Client: What is the target, and where does the antibody sit?

Consultant: It is a YlxR domain-containing protein from Actinomycetes. The site spans its C-terminal helix and neighboring strands and loops. Every structure and binding outcome here is computed rather than measured.

Client: Here is the target: MAETGHLHAVRQPPLHASRRTCVGCRRRDDRSALLRVVALVVEGSAAHAVAVVPDTRERLPGRGAWLHPTADCLAEADRRRAFGRALRVNAALDLSRLREWIEQQ

And the starting antibody Fv: VH: QVQLQQSGPRLVRPSQTLSLTCAISGDSVKKKGIKWSWIRQSPSRGLEWLGRTHYKKKWHNDYAVSVKSRITVNPDTSRNQFTLQLNSVTPEDTALYYCARADPLVYDGIFEYWGQGTLVTVSS VL: QSALTQPASVSGSPGQSITISCTGTSSDVLLIALVTWYQQHPDKAPKVLLYYVSVRESGVSSRFSGSKSGNTASLTISGLQAEDQADYHCSSSTSSKSIVFGGGTKLTVL

This is the structural model for those sequences.
């Protein structure tokens, strides 16, 4: 019989729920490589616009989506209309501030 | 811990160039995503953001429209500092000048670290 | 003229609640939604209180709260205390990559 290893406290790494899927390229990556984005309702605008803004501290309330903070992934998410689906928003989305933030990073 | 130490002259004559330096400790001026700003404060105008520099593959600058024709903000990686140059000053440029670091973890405009302030008087 | 307008002064008595307004004057649809509030005591640099209108910075008392309605963001200080006597500034980021500040509000605690 194979020698039975006794059951001692083997420290296993925690099961990570830290990976997320980029809504742009659809690839999974570590949460630390992705930007959380949220929908922000902008009152006082003529169109009741909804903006997608970065949530780098992950403290903004509401549903979030995850994105590689790159121009390519932003463009792909926009082309696929992935933000509305991921954020559960049925309004036109203003991506201008997210785009500006990404361009400056 | 991050600290910002300002230096530069406190009296500048009209038409000259105002130059101030902000030395950084506990962080790098070239750190990705960090924006380094100059802000001034006067009794008549309150706080005014003047401009910033940040590094992303290359150096980028943004300047307030009100000073865009006269301002330069320059990083110096070898000394870990950044400078303000404001040309052709007038008495209306008299103010308390601050350097500040914008927090990269929040959208632009969150200044959690400030220099000690330098009161610059523009007078003949 | 700043794109953000604040009252020049506000006063209140200890224990009361007071509100300081910050009103946008530009067509930038995100101007008010990105408002940050600062407290500034004499001879000191401003200190962050709130960002994104209502998110409290770490270590800031829950007596400070923020809201927005229409084109106005509001800072509310409840249970007013003597040490709340200071200048208060709102700021935001514009679509032209600029940072703007309101004119500031001097709060006097009576």
């Amino acid at each position: 019989m194979a020698e039975t290893g006794h059951l001692h406290a083997v420290r296993q790494p925690p099961l990570h729920a830290s990976r997320r899927t980029c809504v742009g390229c659809r690839r999974r990556d570590d949460r630390s490589a992705l930007l959380r984005v949220v929908a922000l309702v902008v009152e006082g605008s003529a169109a009741h616009a909804v903006a997608v803004v970065p949530d780098t501290r992950e403290r903004l309330p509401g549903r979030g989506a995850w994105l590689h903070p790159t121009a390519d992934c932003l463009a792909e998410a926009d082309r696929r209309r992935a933000f509305g689906r991921a954020l559960r928003v049925n309004a036109a989305l203003d991506l201008s501030r997210l785009r500006e933030w990404i361009e400056q990073q | 811990q991050v600290q910002l130490q300002q230096s530069g002259p406190r009296l500048v004559r009209p038409s000259q160039t105002l130059s101030l330096t902000c030395a950084i400790s506990g962080d790098s001026v070239k750190k990705k995503g960090i924006k380094w700003s100059w802000i001034r404060q006067s009794p008549s105008r309150g706080l005014e953001w003047l401009g910033r520099t940040h590094y992303k593959k290359k150096w980028h600058n943004d300047y307030a429209v009100s000073v865009k024709s006269r301002i330069t903000v320059n990083p110096d990686t070898s000394r870990n500092q950044f400078t303000l140059q404001l040309n052709s000053v007038t008495p209306e440029d008299t103010a308390l000048y601050y350097c500040a670091r914008a927090d990269p973890l929040v959208y632009d405009g969150i200044f959690e670290y400030w220099g000690q302030g330098t009161l610059v008087t523009v007078s003949s | 003229q700043s794109a953000l307008t604040q009252p020049a002064s506000v006063s209140g008595s200890p224990g009361q609640s007071i509100t300081i307004s910050c009103t946008g004057t530009s067509s930038d649809v995100l101007l008010i939604a990105l408002v940050t509030w600062y407290q500034q005591h004499p001879d000191k640099a401003p200190k962050v209180l709130l960002y994104y209108v209502s998110v409290r910075e770490s270590g800031v008392s829950s007596r400070f709260s923020g809201s927005k309605s229409g084109n106005t963001a509001s800072l509310t200080i409840s249970g007013l205390q003597a040490e709340d006597q200071a200048d208060y500034h709102c700021s935001s980021s514009t679509s032209s990559k600029s940072i703007v500040f309101g004119g500031g509000t001097k709060l006097t605690v009576l």

How are residues named?

Consultant: Numbering runs sequentially along each chain. Antibody residues are marked heavy or light; the others are the target's. Each step mutates the parent, the best design so far.

Client: What do light Leu31Asn in CDR-L1 and light Ser93Ile in CDR-L3 do?

Consultant: Computed binding goes down. In the parent, light Leu31 grazes Arg97 and the light Ser93 backbone hydrogen-bonds to it. The variant cannot be placed reliably, leaving the cause open.

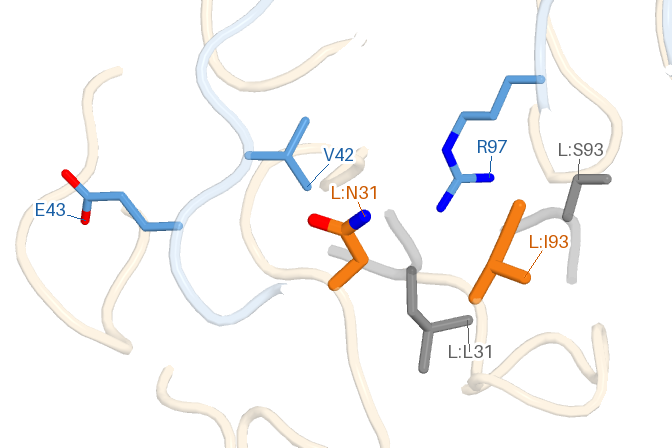
Light Leu31Asn and Ser93Ile near Val42, Glu43 and Arg97, with old side chains gray, new ones orange and target residues blue. The close-ups each come from a single predicted structure, whose polar contacts are dashed; the text counts only contacts that most of the models share.

Client: And heavy Lys35Ser, heavy Tyr107Ile and light Leu30Asp?

Consultant: Computed binding goes down, with no dependable pose. In the parent's CDRs, heavy Lys35 meets Gln104, light Leu30 meets Ala51 and Arg97, and heavy Tyr107 lies against Pro54, Arg97 and Trp101 while hydrogen-bonding to Glu100. Losing any of these could matter.

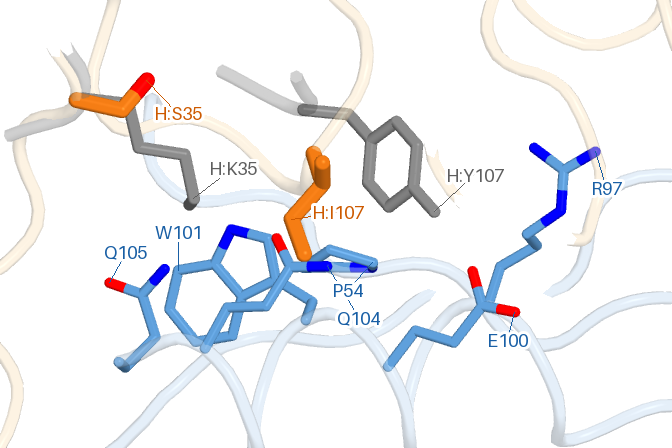
Heavy Tyr107Ile and Lys35Ser overlaid on the parent's pose, near Arg97, Glu100 and Gln104.

Client: What about heavy Pro104Leu in CDR-H3 with light Ser95Arg?

Consultant: Computed binding goes up, making this the parent. Heavy Pro104 only brushes Thr56 and Trp101, whereas leucine forms a backbone hydrogen bond to Trp101, perhaps because removing proline frees the loop. Light position 95 skims Arg97 either way. Neither mutation is tested alone.

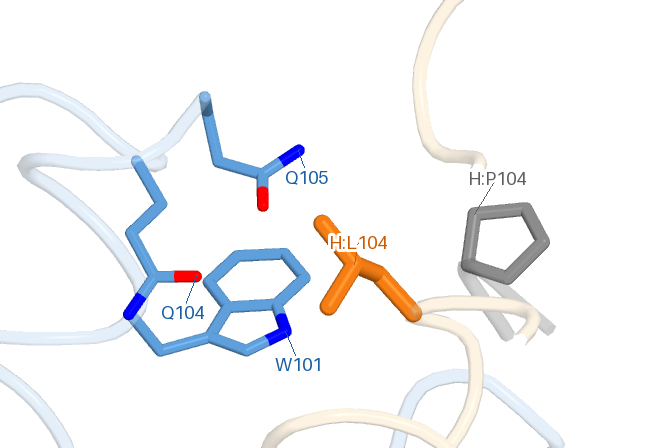
Heavy Pro104Leu beside Trp101, Gln104 and Gln105.

Client: Light Lys97Asn, in CDR-L3?

Consultant: Down goes computed binding. The lysine rests against Glu100, so a shorter, neutral asparagine may forfeit reach and attraction, though the variant's pose is uncertain.

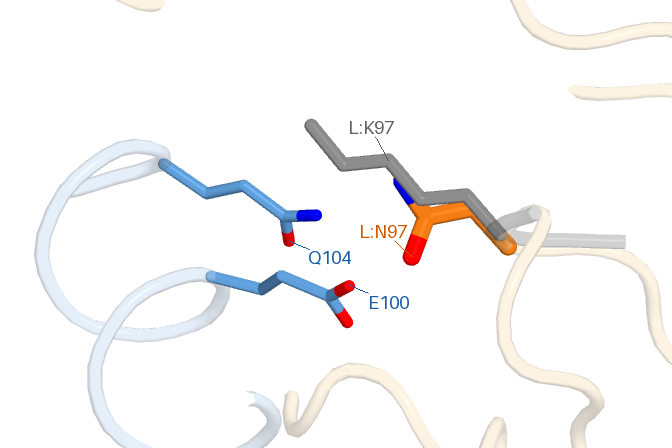
Light Lys97Asn near Glu100 and Gln104.

Client: How does the framework mutation light Tyr51His fare?

Consultant: Computed binding goes down. Tyrosine hydrogen-bonds to Arg57, while histidine, probably too short, holds no stable contact. Light Val55 also loses touch with Arg59.

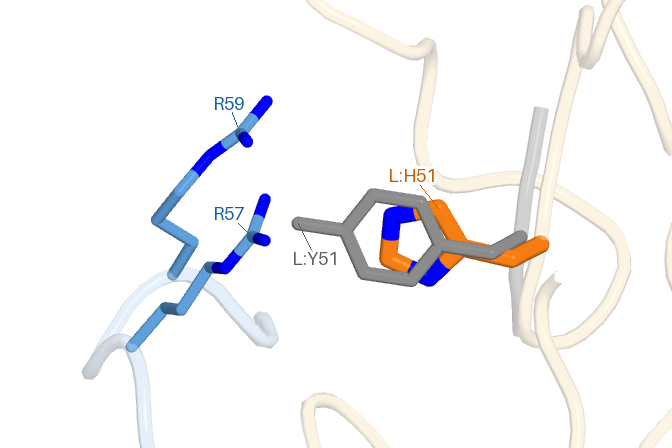
Light Tyr51His near Arg57 and Arg59.

Client: Heavy His54Tyr in CDR-H2 with heavy Tyr107Thr in CDR-H3?

Consultant: This step sends computed binding down. Heavy position 54 gains only glancing contact with Glu100 and Gln104, while heavy 107 loses its packing against Arg97. The missing ring may be responsible.

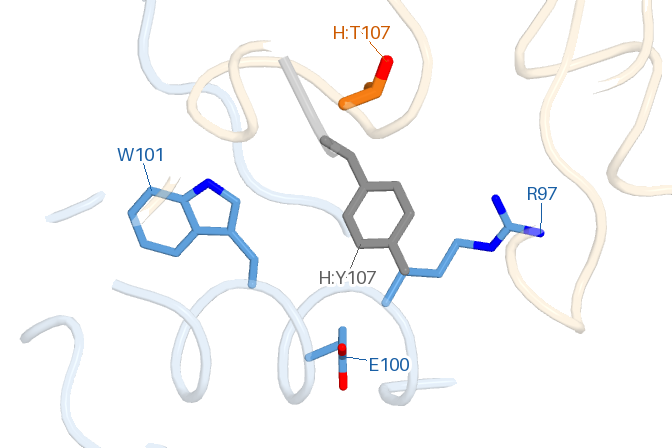
Heavy Tyr107Thr near Arg97, Glu100 and Trp101.

Client: Light Leu34Tyr in CDR-L1 and light Thr94Leu in CDR-L3?

Consultant: Computed binding holds about level, so the parent stays. Tyrosine settles against Val53 and Arg97, where leucine only grazes Leu40 and Arg97; light position 94 remains marginal. The added contacts bring no clear benefit.

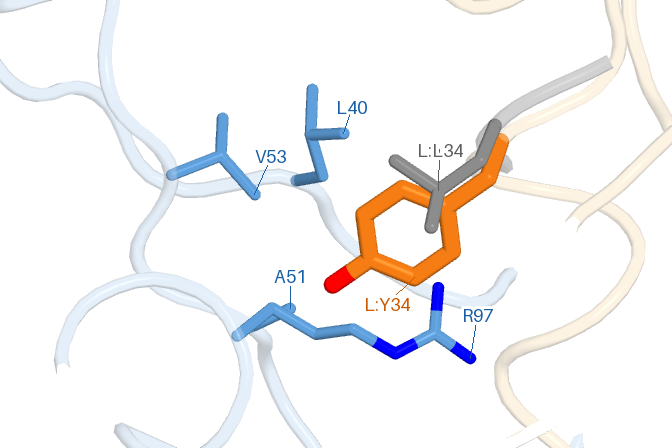
Light Leu34Tyr among Leu40, Val53 and Arg97.

Client: What of light Thr94Pro, Arg95Ser and Ser96Leu, all in CDR-L3?

Consultant: Computed binding goes up sharply, and this becomes the parent. Light Leu96 lies against target Ser96 and Arg97, where the serine has no lasting contact; light 94 and 95 still just brush Arg97. Heavy Leu104 and Leu105 now pack against Trp101, and heavy Val106 against Arg57. Added nonpolar surface and a stiffer loop may both help, but the mutations cannot be separated.

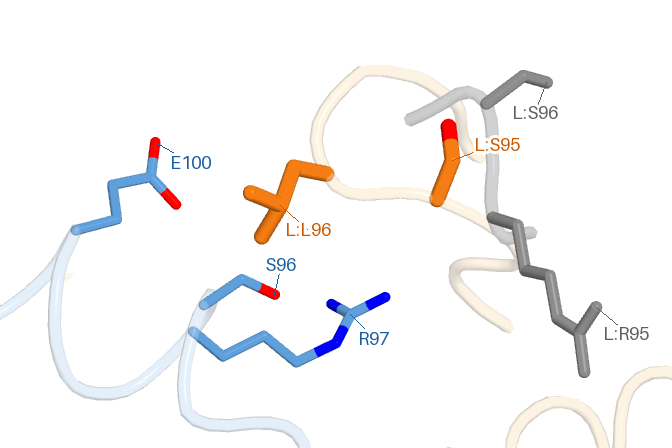
Light Ser96Leu and Arg95Ser near target Ser96, Arg97 and Glu100, with the old binder overlaid on the new pose.

Client: And light Tyr51Arg?

Consultant: Computed binding goes down steeply. The tyrosine only skims Arg57 in this parent, but arginine would put like charges together. Repulsion is plausible, though there is no trustworthy pose to show it.

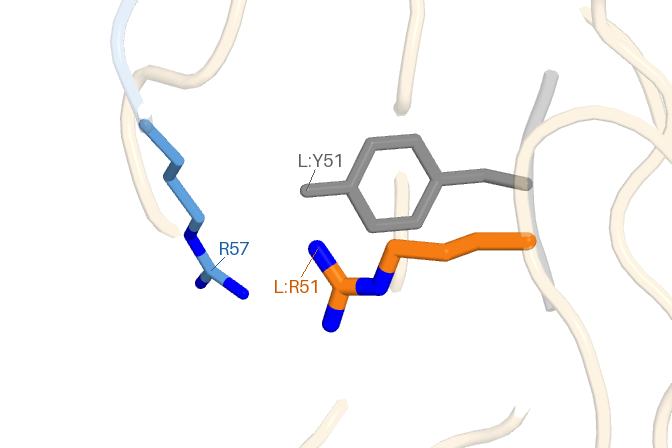
Light Tyr51Arg beside Arg57.

Client: Heavy Ile34Val, with heavy Leu105Glu and Val106Leu in CDR-H3?

Consultant: Computed binding goes far down. Glutamate forms a salt bridge with Arg57 but gives up leucine's Trp101 packing and backbone hydrogen bonds to Thr56 and Trp101. Heavy 106 leaves Arg57, and heavy 34 stays out of contact. The charge pair apparently cannot repay those losses.

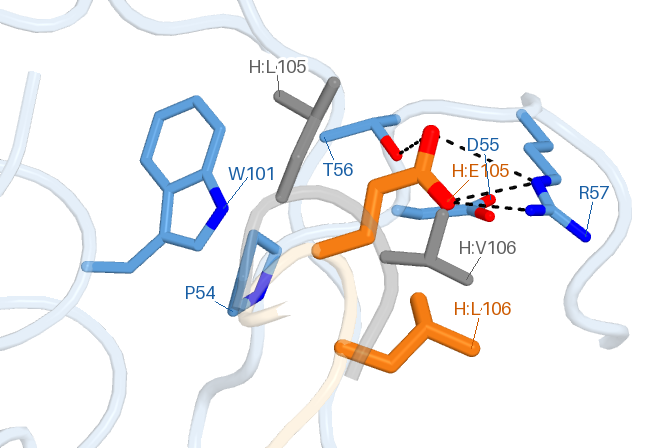
Heavy Leu105Glu and Val106Leu near Thr56, Arg57 and Trp101.

Client: Light Val53Ala, in CDR-L2?

Consultant: Computed binding goes up, giving a new parent. Neither side chain steadily touches the target, so the effect seems indirect. Light Ile32 gains packing against Val42 and light Ser69 a hydrogen bond to the Glu43 backbone, while light Lys68 loses its bond to Val41.

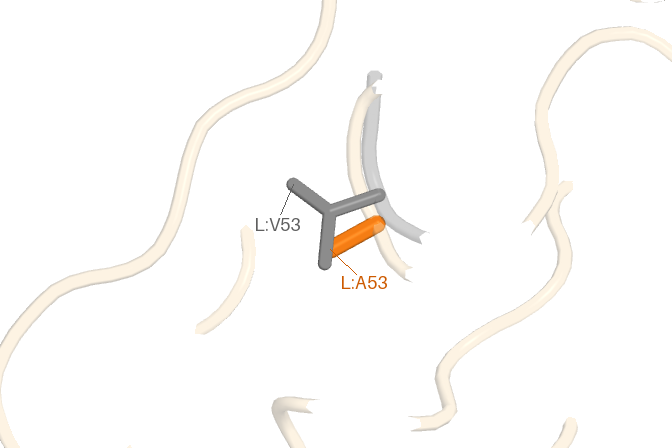
Light Val53Ala, with no target residue close enough to draw.

Client: How about heavy Lys56Ser, heavy Val106Tyr and light Ala33Ile?

Consultant: They take computed binding down a long way. In CDR-H2, heavy 56 trades a Glu103 salt bridge for a hydrogen bond to the Gln104 backbone. The tyrosine adds a hydrogen bond to Arg57 and the isoleucine reaches Val42, but heavy Leu105 loses its bond to Trp101. A looser hold on the helix may outweigh the gains.

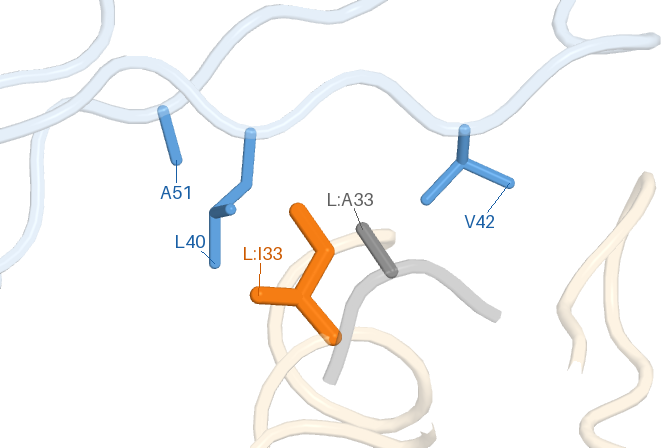
Light Ala33Ile near Leu40, Val42 and Ala51.

Client: Heavy Val106Trp with light Ser93Trp?

Consultant: Computed binding goes down markedly. Heavy 106 still meets Arg57, but light 93 swaps its hydrogen bonds to Arg97 for packing, and heavy Lys56 loses its Glu103 salt bridge. The bulky rings may shift the antibody.

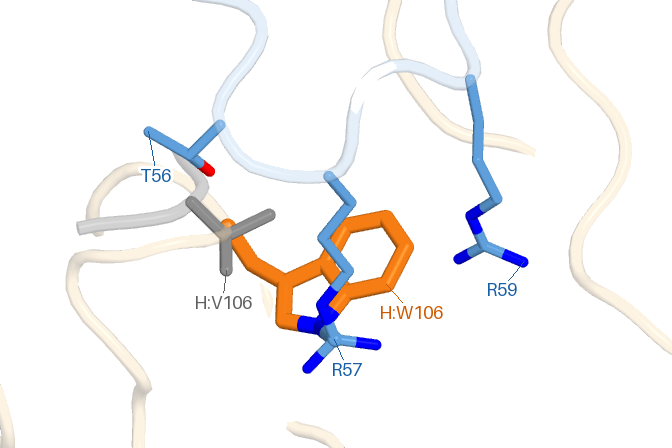
Heavy Val106Trp near Thr56, Arg57 and Arg59.

Client: Light Leu30Arg and light Leu96Thr?

Consultant: Computed binding is essentially unchanged, and the parent stays. Arginine extends leucine's Val50 contact to Ala49 and Ala51 and forms a salt bridge with Asp94; threonine still meets target Ser96 and Arg97. Light Ser93 loses a hydrogen bond to Arg97, so gains and losses may cancel.

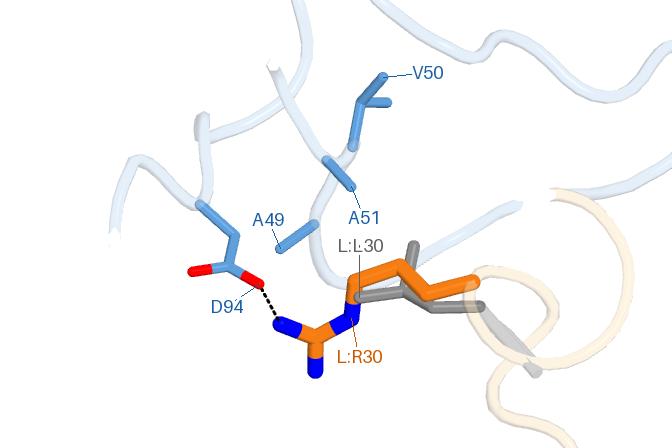
Light Leu30Arg near Ala49, Val50, Ala51 and Asp94.

Client: Heavy Lys32Leu, light Leu30Val and light Glu57Tyr?

Consultant: Computed binding goes down heavily. In CDR-H1, heavy 32 lets go of Gln104 and Gln105; in CDR-L2, light 57 loses its salt bridge with target Arg57. Light 30 moves from Val50 to Arg97. The lost polar contacts are a plausible cause.

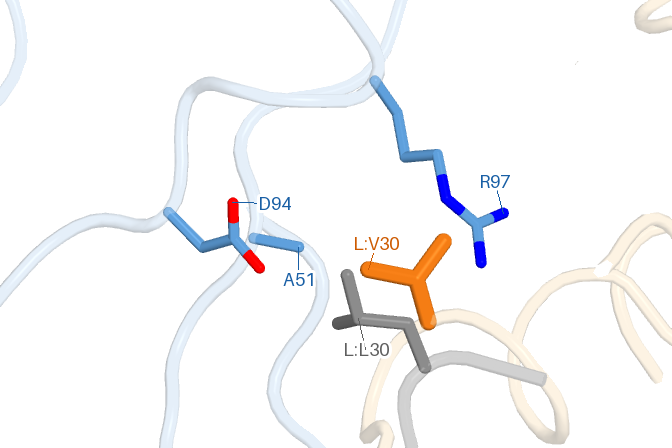
Light Leu30Val near Ala51, Asp94 and Arg97, with the old binder overlaid on the new pose.

Client: Which design ranks highest overall?

Consultant: The one carrying heavy Pro104Leu and light Val53Ala, Thr94Pro and Ser96Leu, with predicted binding far above the start: VH: QVQLQQSGPRLVRPSQTLSLTCAISGDSVKKKGIKWSWIRQSPSRGLEWLGRTHYKKKWHNDYAVSVKSRITVNPDTSRNQFTLQLNSVTPEDTALYYCARADLLVYDGIFEYWGQGTLVTVSS VL: QSALTQPASVSGSPGQSITISCTGTSSDVLLIALVTWYQQHPDKAPKVLLYYASVRESGVSSRFSGSKSGNTASLTISGLQAEDQADYHCSSSPSLKSIVFGGGTKLTVL

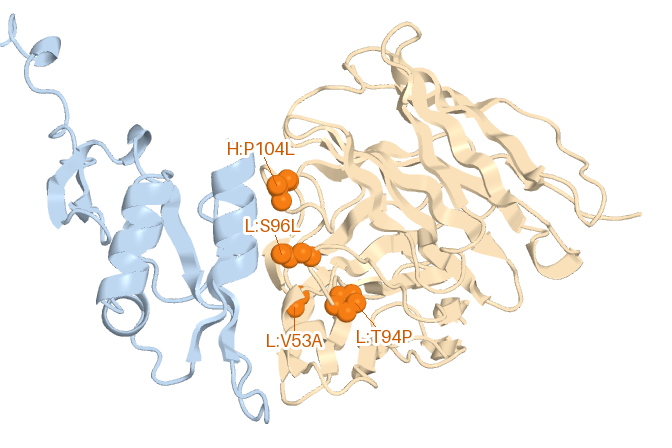
The final complex, with the target pale blue, the binder pale orange and side chains differing from the start as orange spheres.

Client: So what does this target want?

Consultant: The predictions favor nonpolar packing on the helix: heavy Leu104 and Leu105 at Trp101, and light Leu96 at Arg97, although threonine may serve there. Small light Ser93 hydrogen-bonds to Arg97, and nonpolar CDR-L1 residues cover Leu40 and Val42.

Around these they favor charged partners: heavy Lys35 for Glu100, heavy Lys56 for Glu103, heavy Lys32 at the target's C-terminus and light Glu57 for target Arg57. Single mutations support alanine at light 53, lysine at light 97 and tyrosine at light 51, where arginine is especially disfavored.

More tentatively, since the evidence comes from combined mutations, they argue against enlarging heavy Val106 or light Ser93, charging heavy Leu105, or removing the ring of heavy Tyr107.